# A nanobody against the fatty acid metabolism regulator protein

The surface this nanobody covers on the bacterial fatty acid metabolism regulator protein consists mainly of one face of a helix and the loops beside it. Leucine, alanine and threonine side chains lie there among charged and polar neighbours.

Target sequence: MARPKSEEKRNTLLSVATKVFARNGLTASTSSITTEAGMAAGTLFIYFKGKDELLNALYVEIKKDLAEAMLRDYRDNSSAEEAMKHVWNNYIDWGIQNPDSLAVLHKLKVWEGLKPEIPEETAKRLCQLQTLTETAIAGGALKDIPYEFMLALFSAQTETVMQFIKQDPDKAELYKERGFELFWTGVNKTDRQHTN

Starting nanobody: QVQLQESGGGLVQAGGSLRLSCAASGTTISDYAMGWYRQAPGKERELVAGITPENLKLYADSVKSRFTISRDNAKNTVYLQMNSLKPEDTAVYYCAAREPGRRRFYYWGQGTQVTVSS

In silico complex, binder last:
């Protein structure tokens, strides 16, 4: 079923805002966004009370899109390694396909006005990856480190892989595979890892 | 007080099937991550299968495609269907529960013996 016309315009504003903020930084004006969207200057304020509301809504939409991408096609018969590799590959592919969203997400993470209001459905999707990861940690498949730290290490390493793929696309599979091997060796809890 | 009670273990020939059940009492397990662990003689206890509150599932490589974890929240019970059993599946199988916000499985059953003969 097609979305309501008002939701279509809201989504267009968010898409254009992503491009403008990625290109010009978070200081870019709301008028530059409406101009590039082909809309009247006041149209943005029908959907967002101001730029701060726009930025928080954009963060929510980017996080929602990312969360859906990371678990897309997750197989219920996965091992912890297979699950992590699936998420690893999906995040890298998402970042390569969505460089503006990734850039804006990083700018928003350090923005002092960030106070996103997460809808219940979106919160459930974000929780799926976290609870899956925490279950693997509790089950002993992964080293016992805080989820937020593991997520930070994961993000840093996948984004390094994205950089190398951007510079050398012919080796994309090599970088994804070798990058995952290094990451997995560091976080998995195997019989041969070490003695405590 | 949360208690977990395993049942369904026993002796089975290689290639056979068993279904383990874990009945929980003292709380509802709908918000818990649940797991089946096993410990063979001389080995460390290992996670065999885990299931999140959202019904996402994880398996050990050695049992994936042969074992299926499931839960029935109405019966407050978790199951492990074990098909195509091999002698190396011989172990004591433990049910475990992890409440939200915890880093470890805190509640454990007493275990049920599974013996697979060749």
């Amino acid at each position: 079923m097609a979305r309501p016309k008002s939701e279509e315009k809201r989504n267009t504003l968010l898409s254009v805002a992503t491009k403008v903020f990625a290109r010009n930084g978070l200081t870019a004006s709301t008028s530059s966004i409406t101009t590039e969207a082909g809309m009247a200057a006041g149209t943005l304020f029908i959907y967002f009370k101001g730029k701060d509301e726009l930025l928080n809504a954009l963060y929510v939409e980017i996080k929602k899109d990312l969360a859906e991408a990371m678990l897309r096609d997750y197989r219920d018969n996965s091992s912890a390694e297979e699950a992590m590799k699936h998420v690893w590959n999906n995040y890298i592919d998402w970042g390569i396909q969505n460089p503006d969203s990734l850039a804006v997400l990083h700018k928003l993470k350090v923005w002092e006005g960030l106070k996103p209001e997460i809808p219940e459905e979106t919160a459930k999707r974000l929780c799926q990856l976290q609870t899956l990861t925490e279950t693997a940690i509790a089950g002993g498949a992964l080293k016992d480190i805080p989820y937020e730290f593991m997520l930070a290490l994961f993000s840093a390493q996948t984004e390094t892989v994205m950089q190398f793929i951007k510079q050398d696309p012919d080796k994309a599979e090599l970088y994804k595979e070798r990058g995952f091997e290094l990451f997995w060796t560091g976080v998995n809890k195997t019989d041969r890892q070490h003695t405590n | 007080q949360v208690q977990l009670q395993e049942s369904g273990g026993g002796l089975v020939q290689a290639g056979g099937s068993l279904r383990l059940s874990c009945a929980a009492s003292g709380t509802t397990i709908s918000d818990y991550a649940m797991g089946w662990y096993r410990q063979a003689p001389g080995k460390e206890r290992e996670l065999v299968a885990g299931i999140t509150p959202e019904n996402l599932k994880l398996y050990a490589d050695s049992v994936k495609s042969r074992f299926t974890i499931s839960r029935d929240n109405a019966k407050n019970t978790v199951y492990l269907q074990m098909n195509s059993l091999k002698p190396e599946d011989t172990a004591v199988y433990y049910c475990a529960a992890r409440e939200p916000g915890r880093r470890r499985f805190y509640y454990w059953g007493q275990g049920t013996q599974v013996t697979v003969s060749s």

All structures and binding outcomes here come from computation, and none has been measured. Residues are numbered sequentially along each chain, without an antibody numbering scheme. Each design makes one or more swaps in the incumbent, the best nanobody so far, and is compared with it.

## CDR2 and CDR3 along the helix face

Q: What does Leu58Val/Arg103Met, with one swap in CDR2 and one in CDR3, do to the starting nanobody?

A: Computed binding goes down sharply. In the incumbent, Leu58 rests against target Leu132 and Ala136, while Arg103 forms a salt bridge with target Asp144. Valine is shorter than leucine and methionine is uncharged, so either swap could be costly, but the design has no reliable pose to show which.

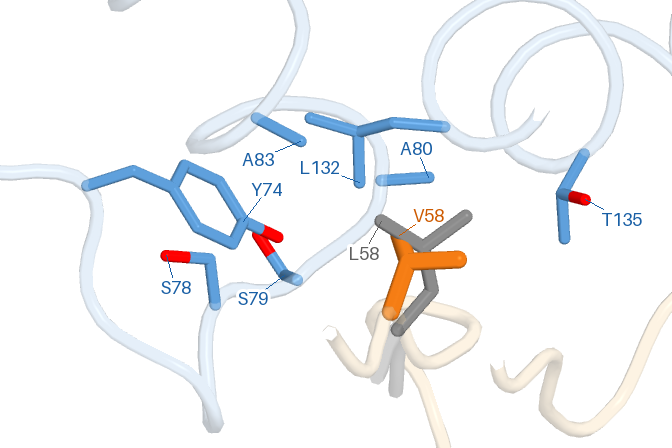
Leu58Val near target Ser79, Ala80 and Leu132, with the old side chain gray, the new one orange and target residues blue. The close-ups each come from a single predicted structure, whose polar contacts are dashed; the text follows the consensus of the predictions, so the two can differ.

Q: How does Leu58Gln fare on its own?

A: Computed binding falls steeply, and the nanobody cannot be placed with confidence. Glutamine is close to leucine in size but ends in a polar amide, which probably suits the nonpolar patch at target Leu132 and Ala136 poorly.

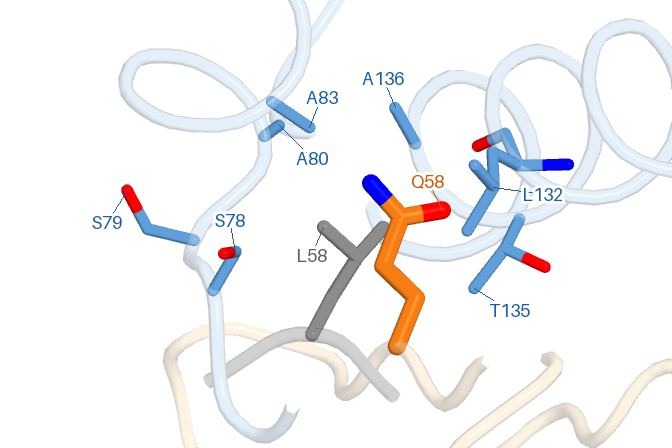
Leu58Gln beside target Leu132, Thr135 and Ala136.

Q: What if a CDR1 swap joins it, giving Ala33Leu/Leu58Gln?

A: Again computed binding goes far down, with no dependable pose. The binder's Ala33 only grazes target Thr135, and a larger side chain there does not rescue a design carrying Gln58.

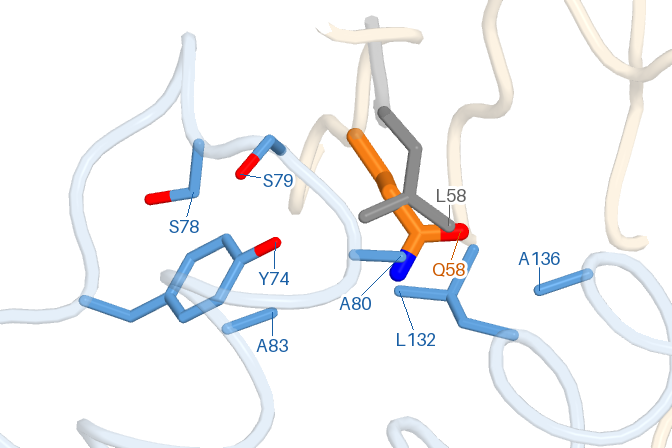
Leu58Gln among target Tyr74, Leu132 and Ala136.

Q: What comes of Leu56Val/Arg103Trp?

A: A large drop in computed binding follows. Leu56 in CDR2 lies against target Tyr74, Gln128 and Leu132, which valine may struggle to reach, and tryptophan cannot replace the salt bridge to target Asp144. The new pose is too uncertain to confirm either explanation.

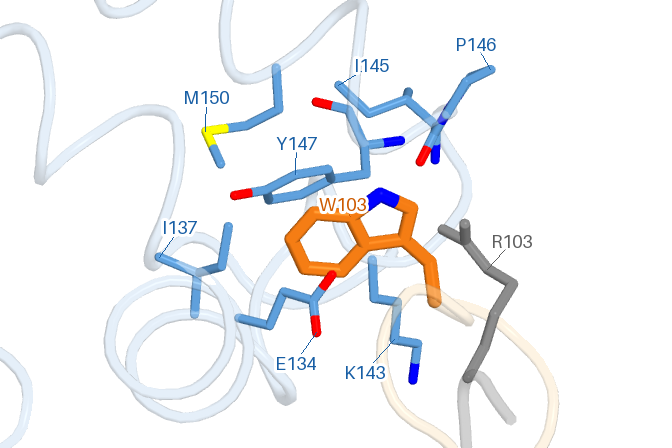
Arg103Trp near target Glu134, Ile137 and Tyr147.

Q: And Leu58Trp/Arg104Ile?

A: Computed binding goes down heavily, leaving no trustworthy pose. Arg104 in CDR3 only brushes target Ala138, so a bulky tryptophan crowding the site of binder Leu58 is the likelier cause, though the swaps are not separated.

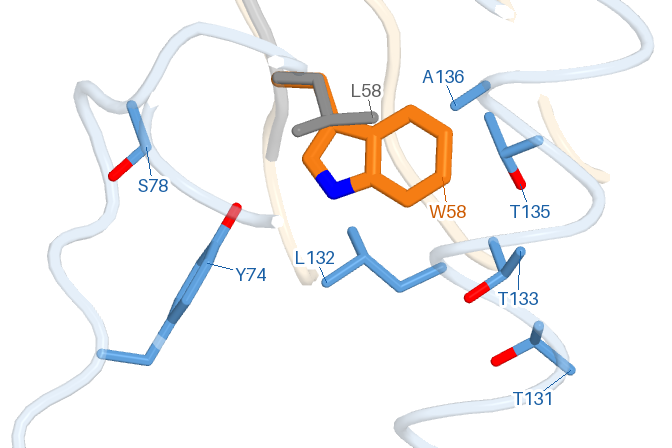
Leu58Trp laid onto the earlier design's pose, near target Leu132, Thr135 and Ala136.

Q: What happens with Phe105Pro in CDR3?

A: Computed binding goes up greatly, and this design becomes the incumbent. Phenylalanine leans on target Ala138, whereas proline hardly reaches it, so the gain seems to arise elsewhere. The backbone of binder Gly101 now hydrogen-bonds to target Glu134, and binder Leu58 adds contacts with target Ser79 and Ala80, although framework Tyr37 loses its hydrogen bond to the backbone of target Ala138. Proline restricts backbone motion and may favor a loop shape that seats the nanobody better.

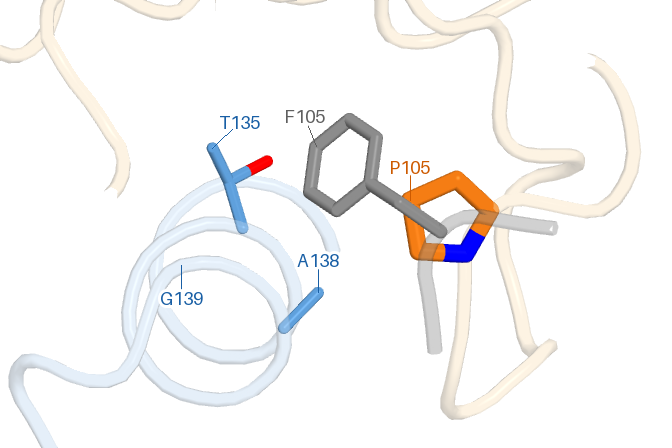
Phe105Pro beside target Thr135, Ala138 and Gly139.

Q: With Pro105 in place, what does Asn55Gly/Arg103Ser do?

A: Computed binding goes down. Binder position 55 skims target Asp76 with either residue, but Ser103 gives up the salt bridge to target Asp144 and finds no lasting partner. That lost charge pair is a plausible cause. Elsewhere, binder Leu58 leaves target Leu132, and new framework contacts, Glu44 with target Lys189 and Leu47 with target Thr135, do not compensate.

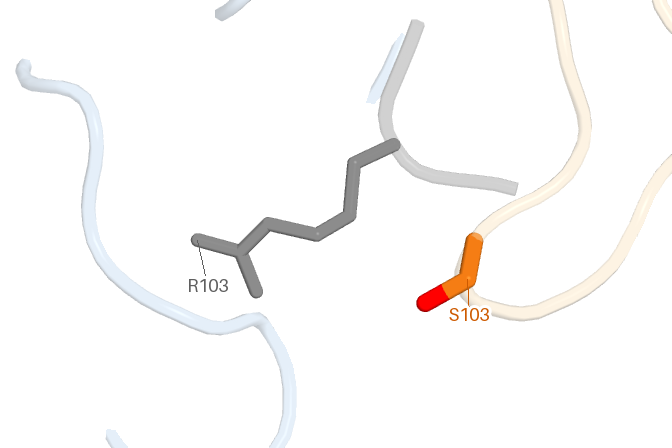
Arg103Ser with the old binder laid onto the new pose and no target residue close enough to draw.

Q: How does Leu58Phe/Arg103Glu compare?

A: Computed binding drops far below the incumbent's, and no reliable pose emerges. Binder Leu58 is by now surrounded by target Ser79, Ala80, Leu132, Thr135 and Ala136, where a rigid ring may not fit. Glutamate could also repel target Asp144, which arginine attracts.

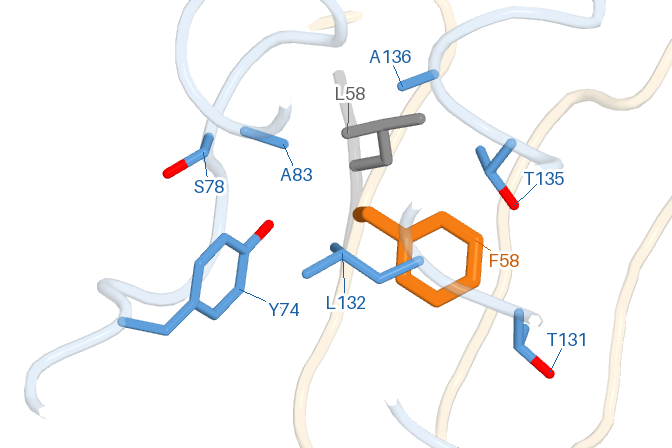
Leu58Phe among target Tyr74, Leu132, Thr135 and Ala136.

## CDR2 and the surface around target Gln128

Q: What is the effect of Pro53Glu/Glu54Leu?

A: Computed binding goes up, and both swaps join the incumbent. Where proline scarcely meets target Thr131, Glu53 contacts target Lys124 and hydrogen-bonds to target Gln128. The old Glu54 rests only on that glutamine, while Leu54 also reaches target Lys124 and Arg125, whose long hydrocarbon stems can suit a nonpolar partner.

The binder also gains a salt bridge from Asp31 to target Lys124 and a hydrogen bond from Thr52 to target Gln128. Its Leu58 loses touch with target Ala80 and Leu132, so those particular contacts appear dispensable.

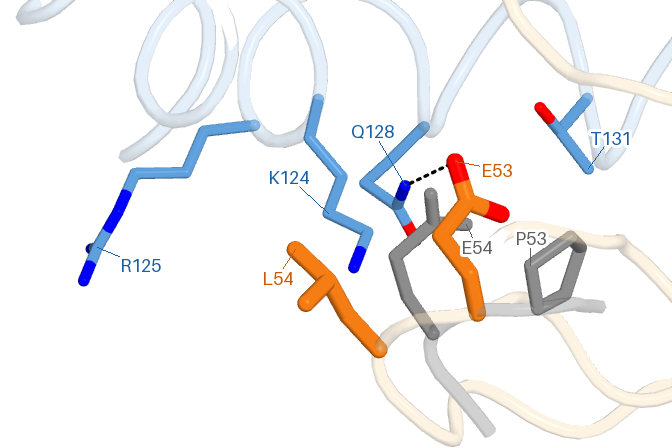
Pro53Glu/Glu54Leu facing target Lys124, Arg125, Gln128 and Thr131.

Q: Where does Leu56Phe/Arg98Leu lead?

A: Computed binding rises, making this the new incumbent. Phe56 meets the same target residues as the leucine it replaces, Leu71, Tyr74, Gln128 and Leu132, and may fill that largely nonpolar site more fully. In CDR3, position 98 moves from target Glu134 to Thr131. Binder Asp31 loses its salt bridge and Leu54 its contact with target Arg125. Neither swap can be credited alone.

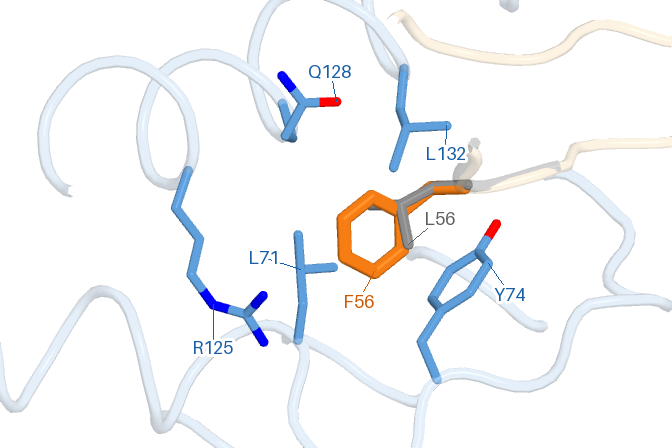
Leu56Phe among target Leu71, Tyr74, Gln128 and Leu132.

Q: What about Glu53Gln/Leu58Val?

A: Computed binding goes down sharply. Gln53 makes only glancing contacts and lacks glutamate's hydrogen bond to target Gln128. Val58 keeps target Ser79 but trades Thr135 and Ala136 for Ala80 and Leu132. Both swaps look conservative, yet charge at one position or reach at the other may matter.

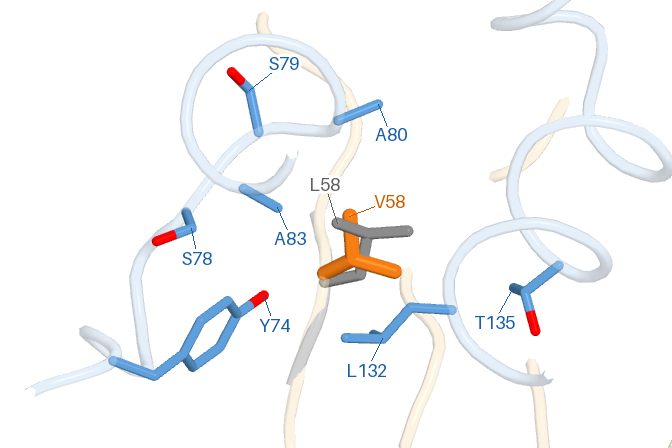
Leu58Val near target Ser79, Ala80, Leu132 and Thr135.

Q: How does the incumbent respond to Leu54Asp/Leu58Phe?

A: Its computed binding falls a long way, and the pose becomes uncertain. Aspartate might seem a good partner for target Lys124, but it removes the nonpolar surface that Leu54 lays against that lysine and target Gln128. Phenylalanine may meanwhile crowd the space by target Ser79, Thr135 and Ala136.

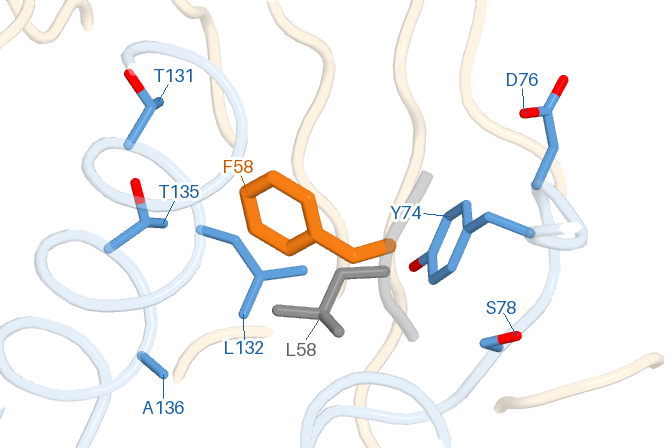
Leu58Phe beside target Ser78, Leu132, Thr135 and Ala136.

Q: What does Glu53Pro/Leu54Glu do, restoring the starting residues at both positions?

A: It sends computed binding steeply down. Pro53 holds no steady contact, so the hydrogen bond to target Gln128 disappears, and Glu54 keeps that glutamine but loses target Lys124. This supports the earlier gain from the opposite pair of swaps.

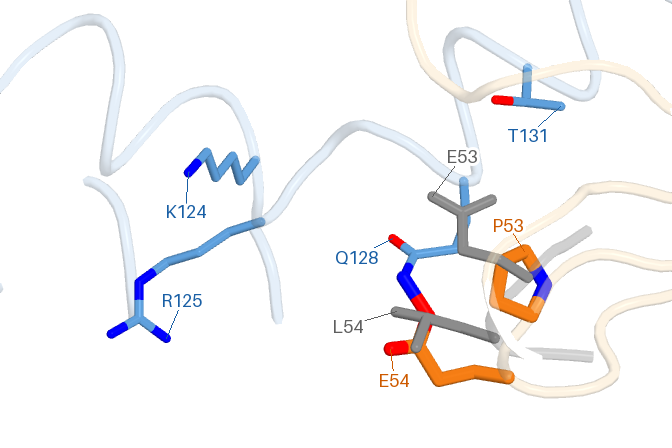
Glu53Pro/Leu54Glu facing target Lys124, Arg125, Gln128 and Thr131.

Q: What follows from Leu54Asn alone?

A: Computed binding goes down. Asn54 stays against target Gln128 and even adds a backbone hydrogen bond to it, but no longer covers target Lys124. Leucine's nonpolar contact appears to be worth more than the added bond.

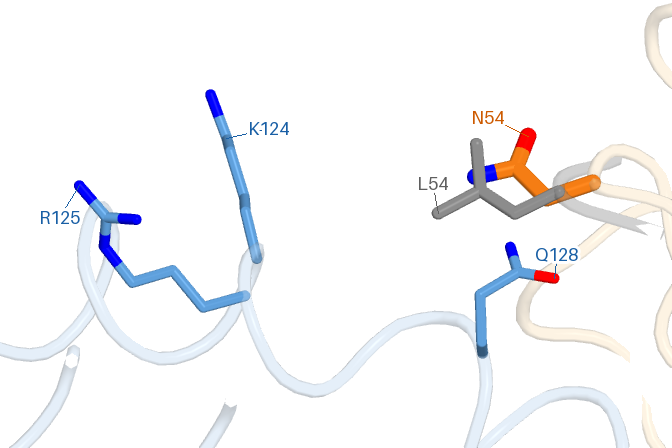
Leu54Asn beside target Lys124, Arg125 and Gln128.

Q: How does Ala33Thr/Leu54Phe fare?

A: Computed binding goes down by a wide margin. Thr33 settles against target Thr131, which alanine only grazes, and Phe54 adds target Glu121 and Arg125 to leucine's contacts. However, binder Glu53 loses its hydrogen bond to target Gln128. The larger side chains may disturb the local fit even as they touch more of the target.

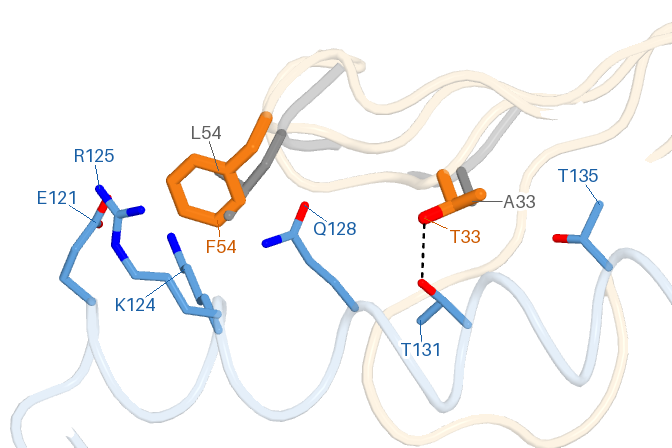
Ala33Thr/Leu54Phe along target Glu121, Lys124, Arg125, Gln128 and Thr131.

## The whole interface

The best design carries Pro53Glu/Glu54Leu/Leu56Phe/Arg98Leu/Phe105Pro. Its computed binding is far above the starting nanobody's, and its interface is predicted with confidence.

Final sequence: QVQLQESGGGLVQAGGSLRLSCAASGTTISDYAMGWYRQAPGKERELVAGITELNFKLYADSVKSRFTISRDNAKNTVYLQMNSLKPEDTAVYYCAALEPGRRRPYYWGQGTQVTVSS

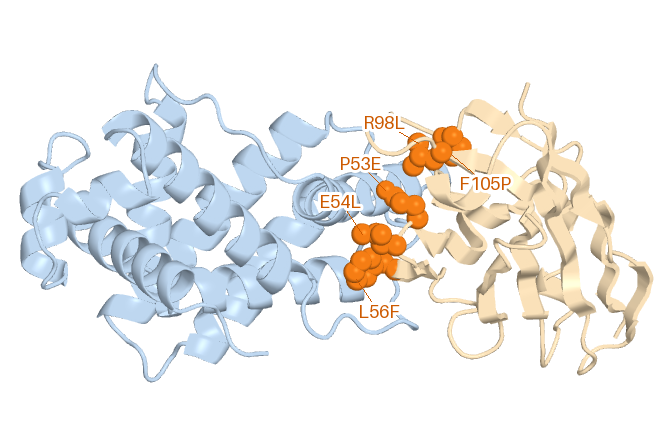
The final complex, with the target pale blue, the binder pale orange and side chains that differ from the start as orange spheres.

The predictions favor an interface carried mainly by CDR2: glutamate at 53 to hydrogen-bond with target Gln128, leucine at 54 against target Lys124, and leucine at 58 between target Ser79, Thr135 and Ala136. They also favor an aromatic ring at 56 together with leucine at 98, a pair never tested separately. In CDR3 they favor proline at 105, probably for loop shape, and a positively charged arginine at 103 facing target Asp144.

They disfavor polar or aromatic replacements for binder Leu54, and shorter, polar or aromatic replacements for Leu58. Shortening position 56 or removing the positive charge at 103 also accompanies lower computed binding. Of these unfavorable swaps, only Leu54Asn and Leu58Gln are tested alone, so the firmest predicted warning is against putting a polar amide in place of either leucine.